Refining a minibinder against a NifU N-terminal domain

The target is a NifU N-terminal domain-containing protein from Gammaproteobacteria, part of a family associated with iron-sulfur cluster assembly. The binding site spans helices, strands and loops, mixing hydrophobic side chains with several arginines.

Target sequence: MGNNIATQHYSAQVEQYFRRPVLPMGRDIRGEAGSVRQGARICFAADVRNNCLRNVGFRALACPHIIAGCNRVAEQLEGAEVNALLAVAVQDLQAEFDIPIEKAGKLLIIHDALQACFADLQVNIATI

Starting binder, 94 residues long: MTFEEIIEEILKKYGDSTKEQVAAYILDYIMDKLDPDDPKYKEARELLDKAEEGWVSGSFSSMATLKILVKVLEKLGINPEDIEKALRKALEGQ

Predicted structure:
Amino acid sequence: MGNNIATQHYSAQVEQYFRRPVLPMGRDIRGEAGSVRQGARICFAADVRNNCLRNVGFRALACPHIIAGCNRVAEQLEGAEVNALLAVAVQDLQAEFDIPIEKAGKLLIIHDALQACFADLQVNIATI
Amino acid sequence: MTFEEIIEEILKKYGDSTKEQVAAYILDYIMDKLDPDDPKYKEARELLDKAEEGWVSGSFSSMATLKILVKVLEKLGINPEDIEKALRKALEGQ
């Protein structure tokens, strides 16, 4: 079924998280993933102190569903141990935000960006 | 009204701080209209690649990113009034 007018319906949770102000990003680790072909391009970044994440932020060119997901993930990761980067259950975001099934695949891009952050941590371990 | 005039009026009414939200709503609209078999898809995709690289790297401002998204809307032949209606609904009603 096609939409002749893009009158997307966004859940209340999407609207709440999507509208959060852009926060300064940390500078110790950075991870990027995605492309326009995949439907989103995402970069996460954070500082690392005492093996914990600080100032977790992101920049994304993505639909409101994915931006909301990124904000939700950033909230979850703030203050968490660095291994949490690998443990975020991005598929749970589909239900939390009532994301349409056809857009749910984009949530994996969030996971990929977090994996890239973890990989960057391994390269930059001396700066933590 | 042109896309540029619509965006300017939207930002005046809802605040300049909504630029990034407006960009996200426009992107979602674009992705709904993008037909992979249309020759315009290649040009639209190249512009989108430019916007995403510039925005995510921090080399483009929110406004520069929005201007590129407007060019994508033009390439896809989208009616400016339809975008205005969608943006106002998203920003108000939610």
């Amino acid at each position: 079924m096609g939409n002749n007018i893009a009158t997307q319906h966004y859940s209340a949770q999407v609207e709440q998280y999507f509208r959060r102000p852009v926060l300064p990003m940390g500078r110790d680790i950075r991870g990027e993933a995605g492309s326009v072909r995949q439907g989103a391009r995402i970069c996460f970044a954070a500082d690392v102190r005492n093996n914990c994440l600080r100032n977790v932020g992101f920049r994304a060119l993505a639909c409101p569903h994915i931006i909301a997901g990124c904000n939700r993930v950033a909230e979850q990761l703030e203050g968490a141990e660095v291994n949490a980067l690998l443990a975020v259950a991005v598929q749970d975001l589909q239900a939390e935000f009532d994301i349409p099934i056809e857009k749910a695949g984009k949530l994996l891009i969030i996971h990929d960006a977090l994996q890239a952050c973890f990989a960057d941590l391994q390269v930059n371990i001396a700066t933590i | 009204m042109t896309f540029e005039e619509i965006i300017e009026e939207i930002l005046k009414k809802y605040g300049d701080s909504t630029k990034e939200q407006v960009a996200a709503y426009i992107l979602d609209y674009i992705m709904d209209k993008l037909d992979p078999d249309d020759p315009k898809y290649k040009e639209a995709r190249e512009l989108l690649d430019k916007a995403e690289e510039g925005w995510v790297s921090g080399s483009f401002s929110s406004m520069a990113t929005l201007k590129i998204l407007v060019k994508v809307l033009e390439k896809l032949g989208i009616n400016p009034e339809d975008i205005e209606k969608a943006l106002r609904k998203a920003l108000e009603g939610q």

The binder approaches mainly through its second and third helices. All structures and binding effects described here come from computer prediction, not from laboratory measurement. Each mutant is built on the baseline, the best design so far, and compared with it.

We begin with D32A, in the binder's second helix, where the aspartate hydrogen-bonds to target Q8. The takeaway is that predicted binding holds steady. Alanine makes no lasting contact, so this hydrogen bond seems dispensable. The baseline stays as it is.

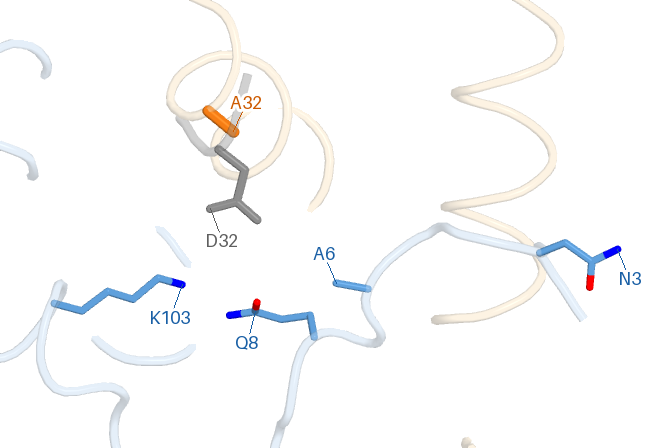
D32A near target Q8 and K103, with the old side chain in gray, the new one in orange and target residues in blue. Here and below, any dashes link polar atoms that lie close in one sampled model; some don't hold up in repeat predictions, and the text doesn't count them.

The next mutant pairs D28F with E53Y. Binder D28 lies against target Q8, C63 and P64, hydrogen-bonds to Y10 and forms a salt bridge with K103, while binder E53 has no regular partner. The interface is predicted to become far weaker, with no reliable binding arrangement emerging. Phenylalanine cannot supply the aspartate's polar bonds, a plausible cause, though E53Y may contribute. Neither replacement is kept.

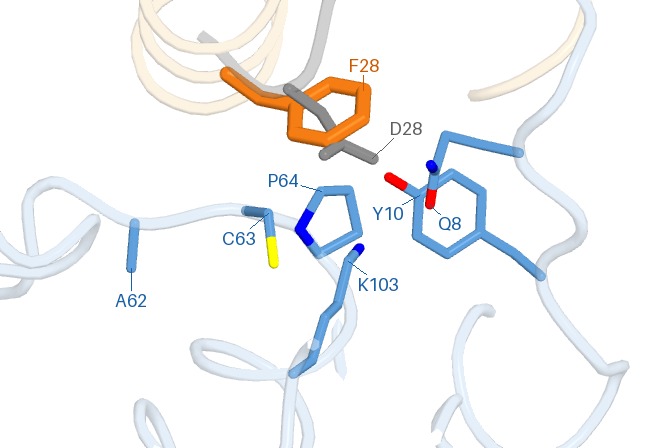
D28F beside target Y10, C63, P64 and K103.

G58E changes a binder loop glycine that only grazes target R59. The modelled hold on the target is tighter. The glutamate rests against R59, while binder W55 gains contact with target R41 and loses a hydrogen bond to the backbone of A60. Having a side chain that reaches R59 probably helps, although no salt bridge appears at this stage. G58E joins the baseline.

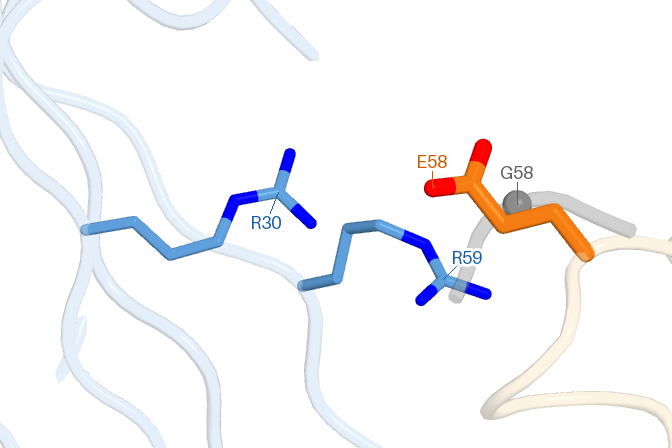
G58E near target R30 and R59.

R45K alters the binder's third helix, where the arginine touches target R37 and brings two positive charges together. This does essentially nothing to predicted binding. Lysine still touches R37 and is still positive, so little has changed chemically. The baseline keeps R45.

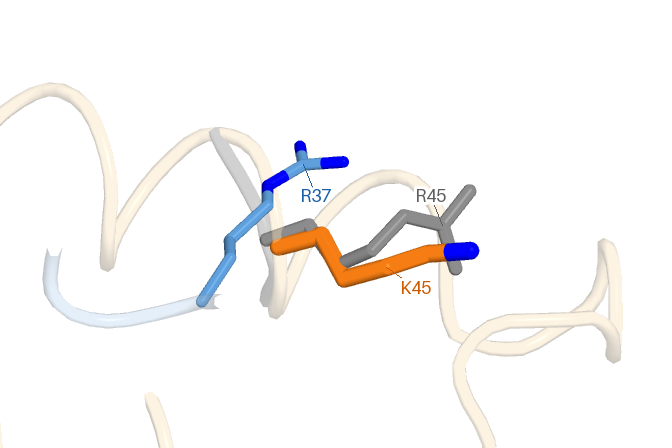
R45K beside target R37.

Now take Y25N with E58Q. Binder Y25 sits among target Y10, F18 and P64 and hydrogen-bonds to E15 and R19; binder E58 lies along target R59. Predicted binding deteriorates sharply, and the binder can no longer be placed with confidence. Asparagine is probably too small to cover the tyrosine's hydrophobic patch, but the charge at 58 disappears too, so the effects cannot be separated. Both are dropped.

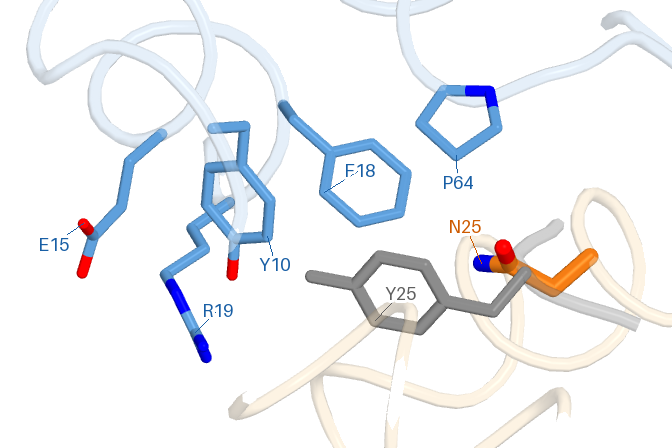
Y25N among target Y10, E15, F18, R19 and P64.

D32S and R45E change the binder residues that meet target Q8 and R37, respectively. The computed interface is neither stronger nor weaker. Serine only brushes Q8, and the glutamate forms a salt bridge with R37. Turning repulsion into attraction looks appealing, yet brings no net gain in this pairing, and the baseline stands.

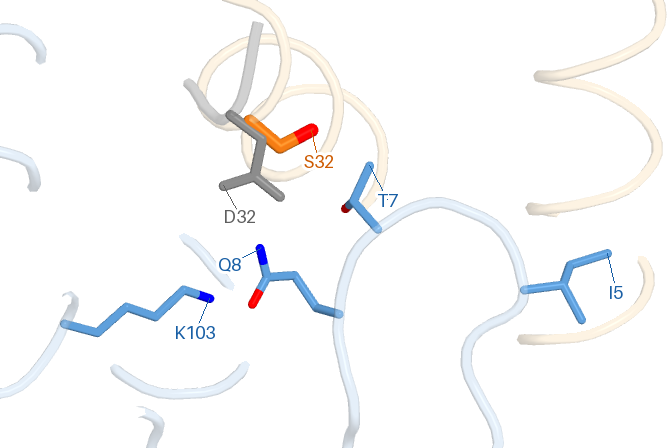
D32S near target I5, Q8 and K103.

L27V comes with E58Y. Binder L27 contacts target L61 and A62, and E58 contacts target R59. The predicted hold is neither tighter nor looser. Valine retains both of leucine's partners, while tyrosine reaches target M25 as well as R59. This suggests that position 58 can make useful contact without a negative charge. Neither is adopted.

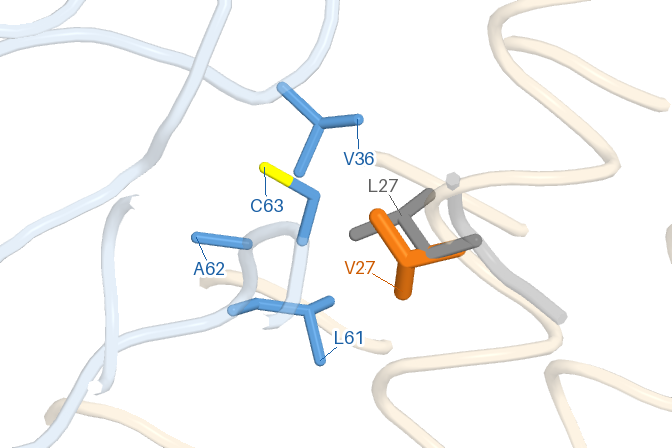
L27V beside target V36, L61 and A62.

R45Q removes the binder's positive charge next to target R37. Modelled binding is essentially unchanged. Glutamine still touches R37, so the neighboring like charges were apparently costing little. R45 stays.

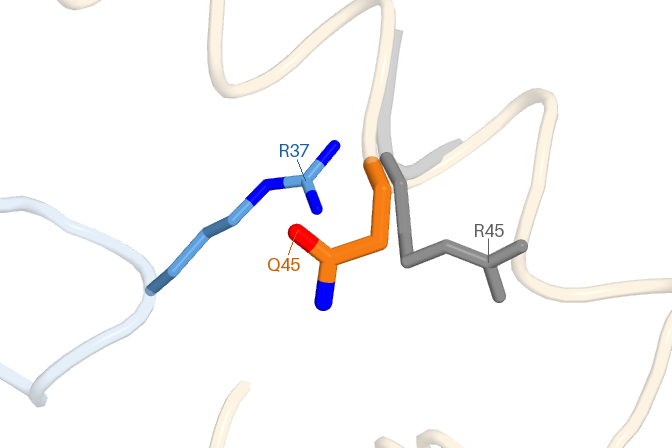
R45Q beside target R37.

Next come D28S and A51L. Binder D28 bonds to target Y10 and K103 and touches C63 and P64, whereas binder A51 just grazes target L61. Predicted binding deteriorates greatly. Serine retains only C63, leucine gets no better purchase on L61, and binder Y25 loses its hydrogen bond to target R19. The missing aspartate bonds are a likely cause, though A51L may share the blame. The pair is discarded.

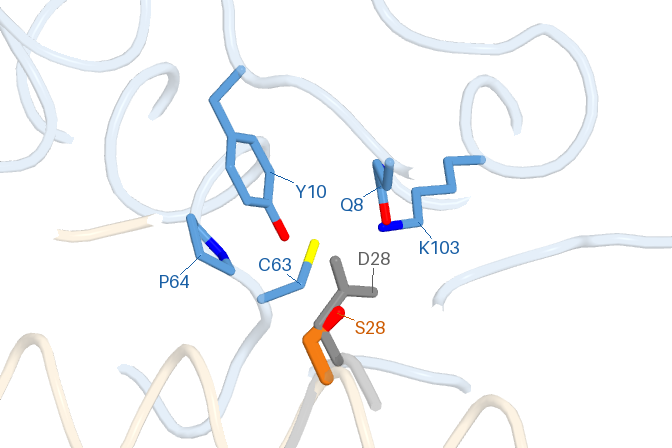
D28S near target Y10, C63, P64 and K103.

D32V with R45K returns to the binder's hydrogen bond with target Q8 and its contact with target R37. The interface is expected to be about as strong as before. Valine skims Q8, lysine stays against R37, and binder I78 picks up target I5. Position 32 appears indifferent among alanine, serine and valine. The baseline is unchanged.

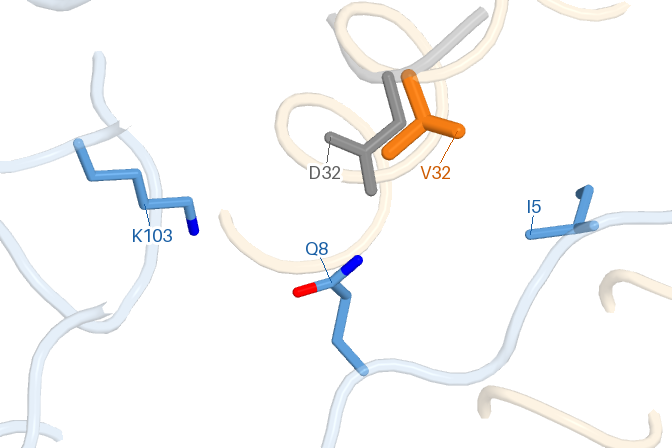
D32V near target I5, Q8 and K103.

R45D, on its own, reverses the binder's charge facing target R37. The computed hold stays about the same. The aspartate forms a salt bridge with R37, and binder E58 gains one with target R30, while binder V56 loses target R41. With positive, neutral and negative residues performing alike, charge at 45 seems to matter little, perhaps because water screens it. R45D is not kept.

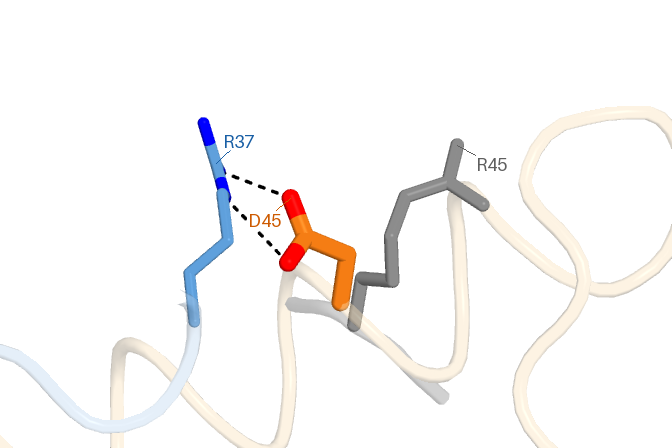
R45D beside target R37.

W55L replaces a tryptophan in the binder's third helix that spreads over target R41, R59, A60 and L61 and hydrogen-bonds to R59 through its backbone. This reduces predicted binding. Of those partners, leucine reaches only A60. The broad, flat ring probably covers these strands in a way that a smaller branched side chain cannot. W55 stays.

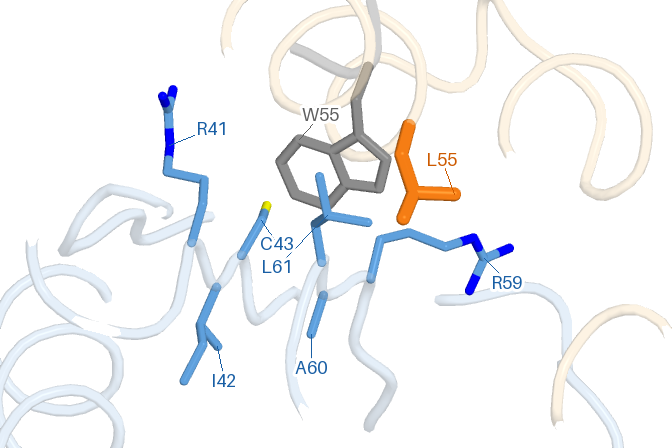
W55L against target R41, R59, A60 and L61.

D28Y changes only the binder aspartate that bonds to target Y10 and K103. Predicted binding falls steeply. Tyrosine touches target A62 and C63 but makes neither bond, and the binder settles differently, with its A24 leaving target F18 and P64. This single replacement shows that position 28 matters in itself. Since phenylalanine and serine also appear in much poorer mutants, the likely requirement is a compact, negatively charged side chain. D28 is retained.

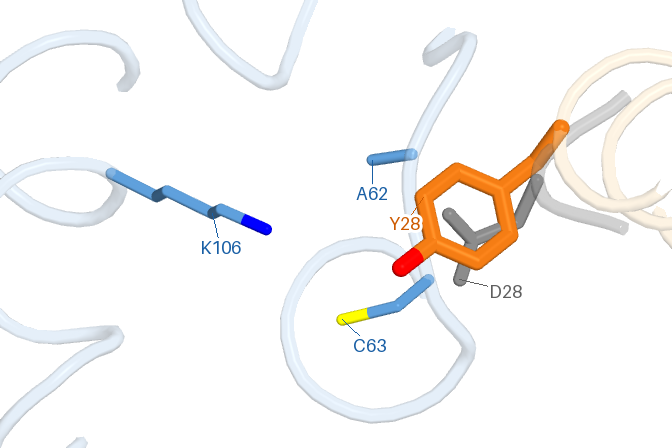
D28Y near target A62, C63 and K106, with the old binder overlaid on the new pose.

A24S is paired with L48D. Binder A24 nestles against target F18 and P64, and binder L48 against target V36. The modelled interface becomes much weaker, and no dependable complex forms. Both replacements put polar groups against hydrophobic surface, where shedding water is costly, so either could be responsible. Both are dropped.

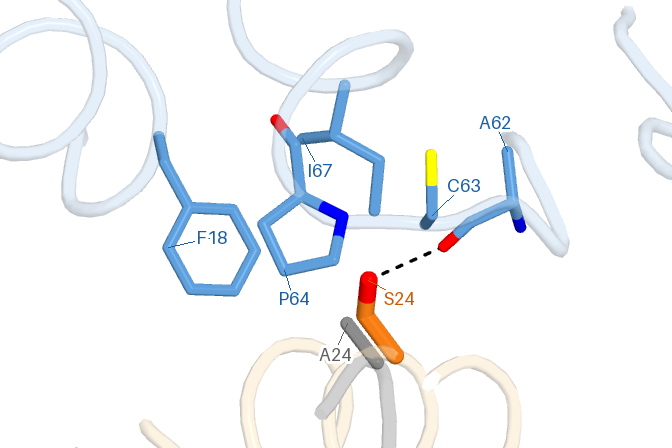
A24S near target F18, P64 and I67.

R45E now appears with A51G, changing the binder residues that touch target R37 and graze target L61. The predicted hold is far looser. The glutamate touches V36 and R37 without a salt bridge, glycine has no stable contact, and binder E58 leaves target R59. Because R45E was tolerated alongside D32S, suspicion falls on glycine, which can destabilize a helix, but A51G is not tested alone. The baseline stands.

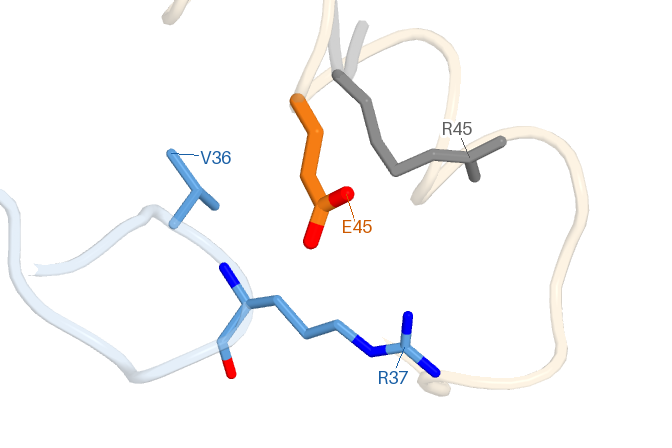
R45E beside target V36 and R37, with the old binder overlaid on the new pose.

Y25K and L27F both sit in the binder's second helix. Y25 contacts target Y10, F18 and P64 and bonds to E15 and R19; L27 contacts target L61 and A62. Together the replacements lower computed binding. Lysine keeps Y10 and F18 and forms a salt bridge with E15, but loses P64 and R19. Phenylalanine adds target V36 and G39. As with asparagine at 25, losing the aromatic ring may be the cost, although L27F could also contribute. Neither is kept.

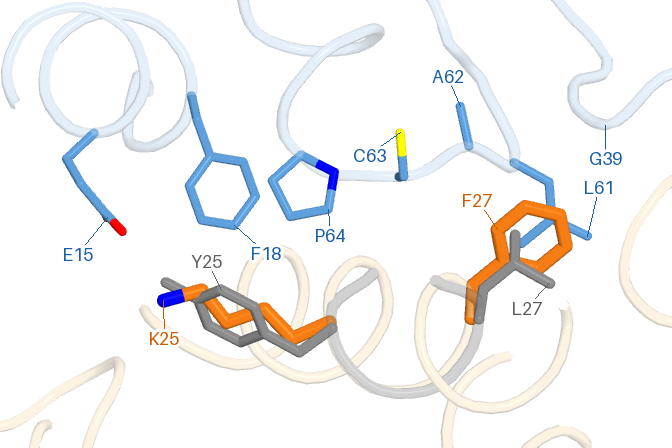
Y25K and L27F near target E15, F18, G39, L61, A62 and P64.

Consider D49E with A86W. Binder D49 has a salt bridge to target R37 in the baseline, while A86, in the fifth helix, has no consistent target contact. Predicted binding improves. The tryptophan lies against target I5, Q8 and Y10, and the glutamate exchanges the salt bridge for contact with target V36. The binder also repositions, bringing its E20 to target V22, its M31 to G39 and its D37 into a salt bridge with R37. A large ring covering additional surface is an attractive explanation, but the credit belongs to the pair. Both enter the baseline.

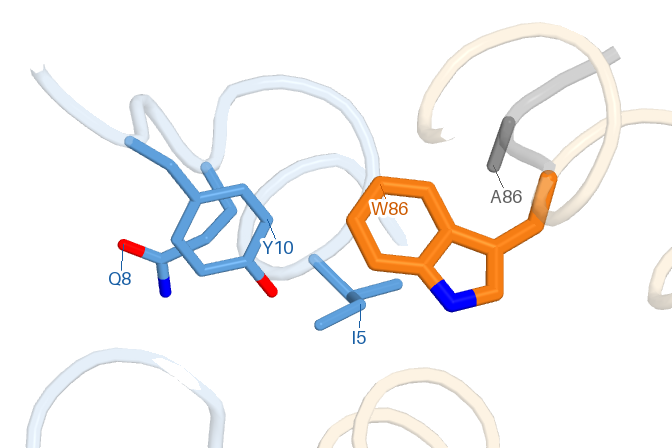
A86W beside target I5, Q8 and Y10.

V56R replaces a binder valine that now sits among target E32, R41, C43 and R59. The interface is predicted to become weaker. The arginine gives up that snug fit and brings its positive charge near R41, and binder E20 and M31 lose their new contacts. Extra bulk and repulsion probably both count against it. V56 stays.

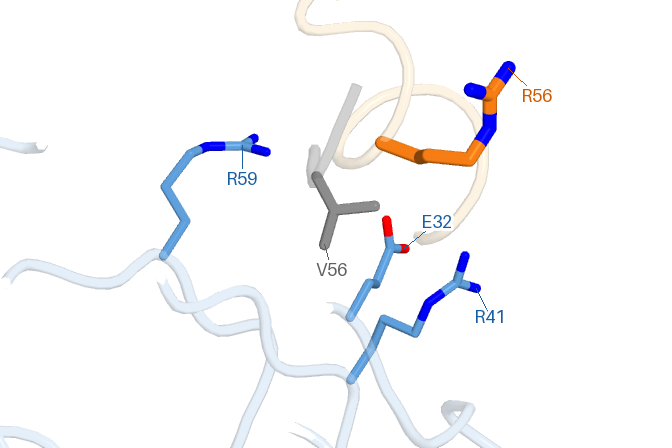
V56R near target E32, R41 and R59, with the old binder overlaid on the new pose.

A24L comes with D37T. Binder A24 fits against target F18 and P64, and binder D37, in a loop, pairs with target R37. The expected hold is much looser. Leucine touches target F18, L61 and I67 but loses P64, threonine has no lasting partner, and binder E58 loses contact with target M25. Leucine may wedge the surfaces apart where alanine fits closely, though the lost salt bridge could matter too. Both are discarded.

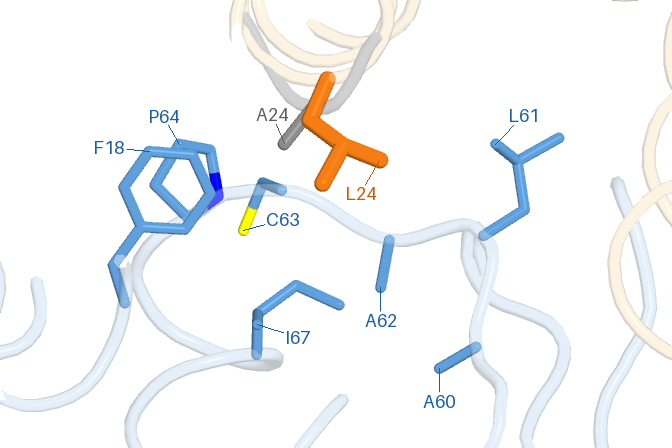
A24L among target F18, L61, P64 and I67.

The best design overall carries D49E, G58E and A86W. It is predicted to bind far better than the starting binder, with a confidently modelled interface in which binder E58 now forms salt bridges with target R27 and R59.

Final sequence: MTFEEIIEEILKKYGDSTKEQVAAYILDYIMDKLDPDDPKYKEARELLEKAEEGWVSESFSSMATLKILVKVLEKLGINPEDIEKWLRKALEGQ

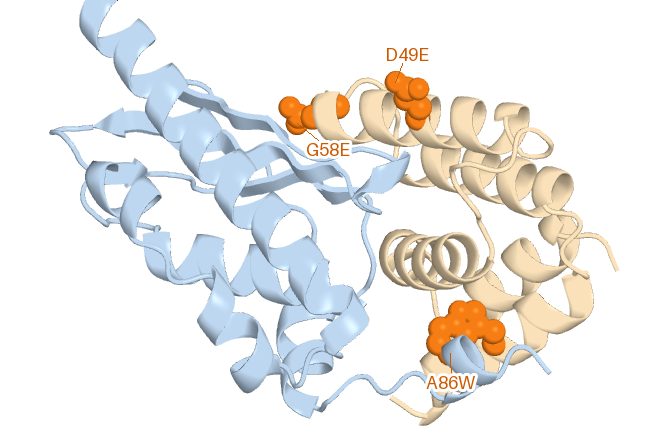
The final complex, with the target in pale blue, the binder in pale orange and side chains that differ from the start as orange spheres.

For this target, the predictions favor an aspartate at binder position 28 to meet target Y10 and K103, a tryptophan at 55 across target R59 to L61, and a compact valine at 56 beside target R41. They also favor a side chain at 58 that reaches target R59, with glutamate the one shown to help on its own. Evidence from paired replacements supports tyrosine at 25 and alanine at 24 against target F18 and P64, leucine at 48 against V36, and alanine at 51. Tryptophan at 86, covering target I5, Q8 and Y10, is favored together with glutamate at 49.

Binder positions 32 and 45 look permissive, and a salt bridge from 45 offers no predicted gain. The changes to avoid are losing the compact acid at 28, shrinking the ring at 55 and placing arginine at 56. With less certainty, the predictions also argue against removing the ring at 25, making the hydrophobic contacts at 24 and 48 polar, enlarging 24 or putting glycine at 51.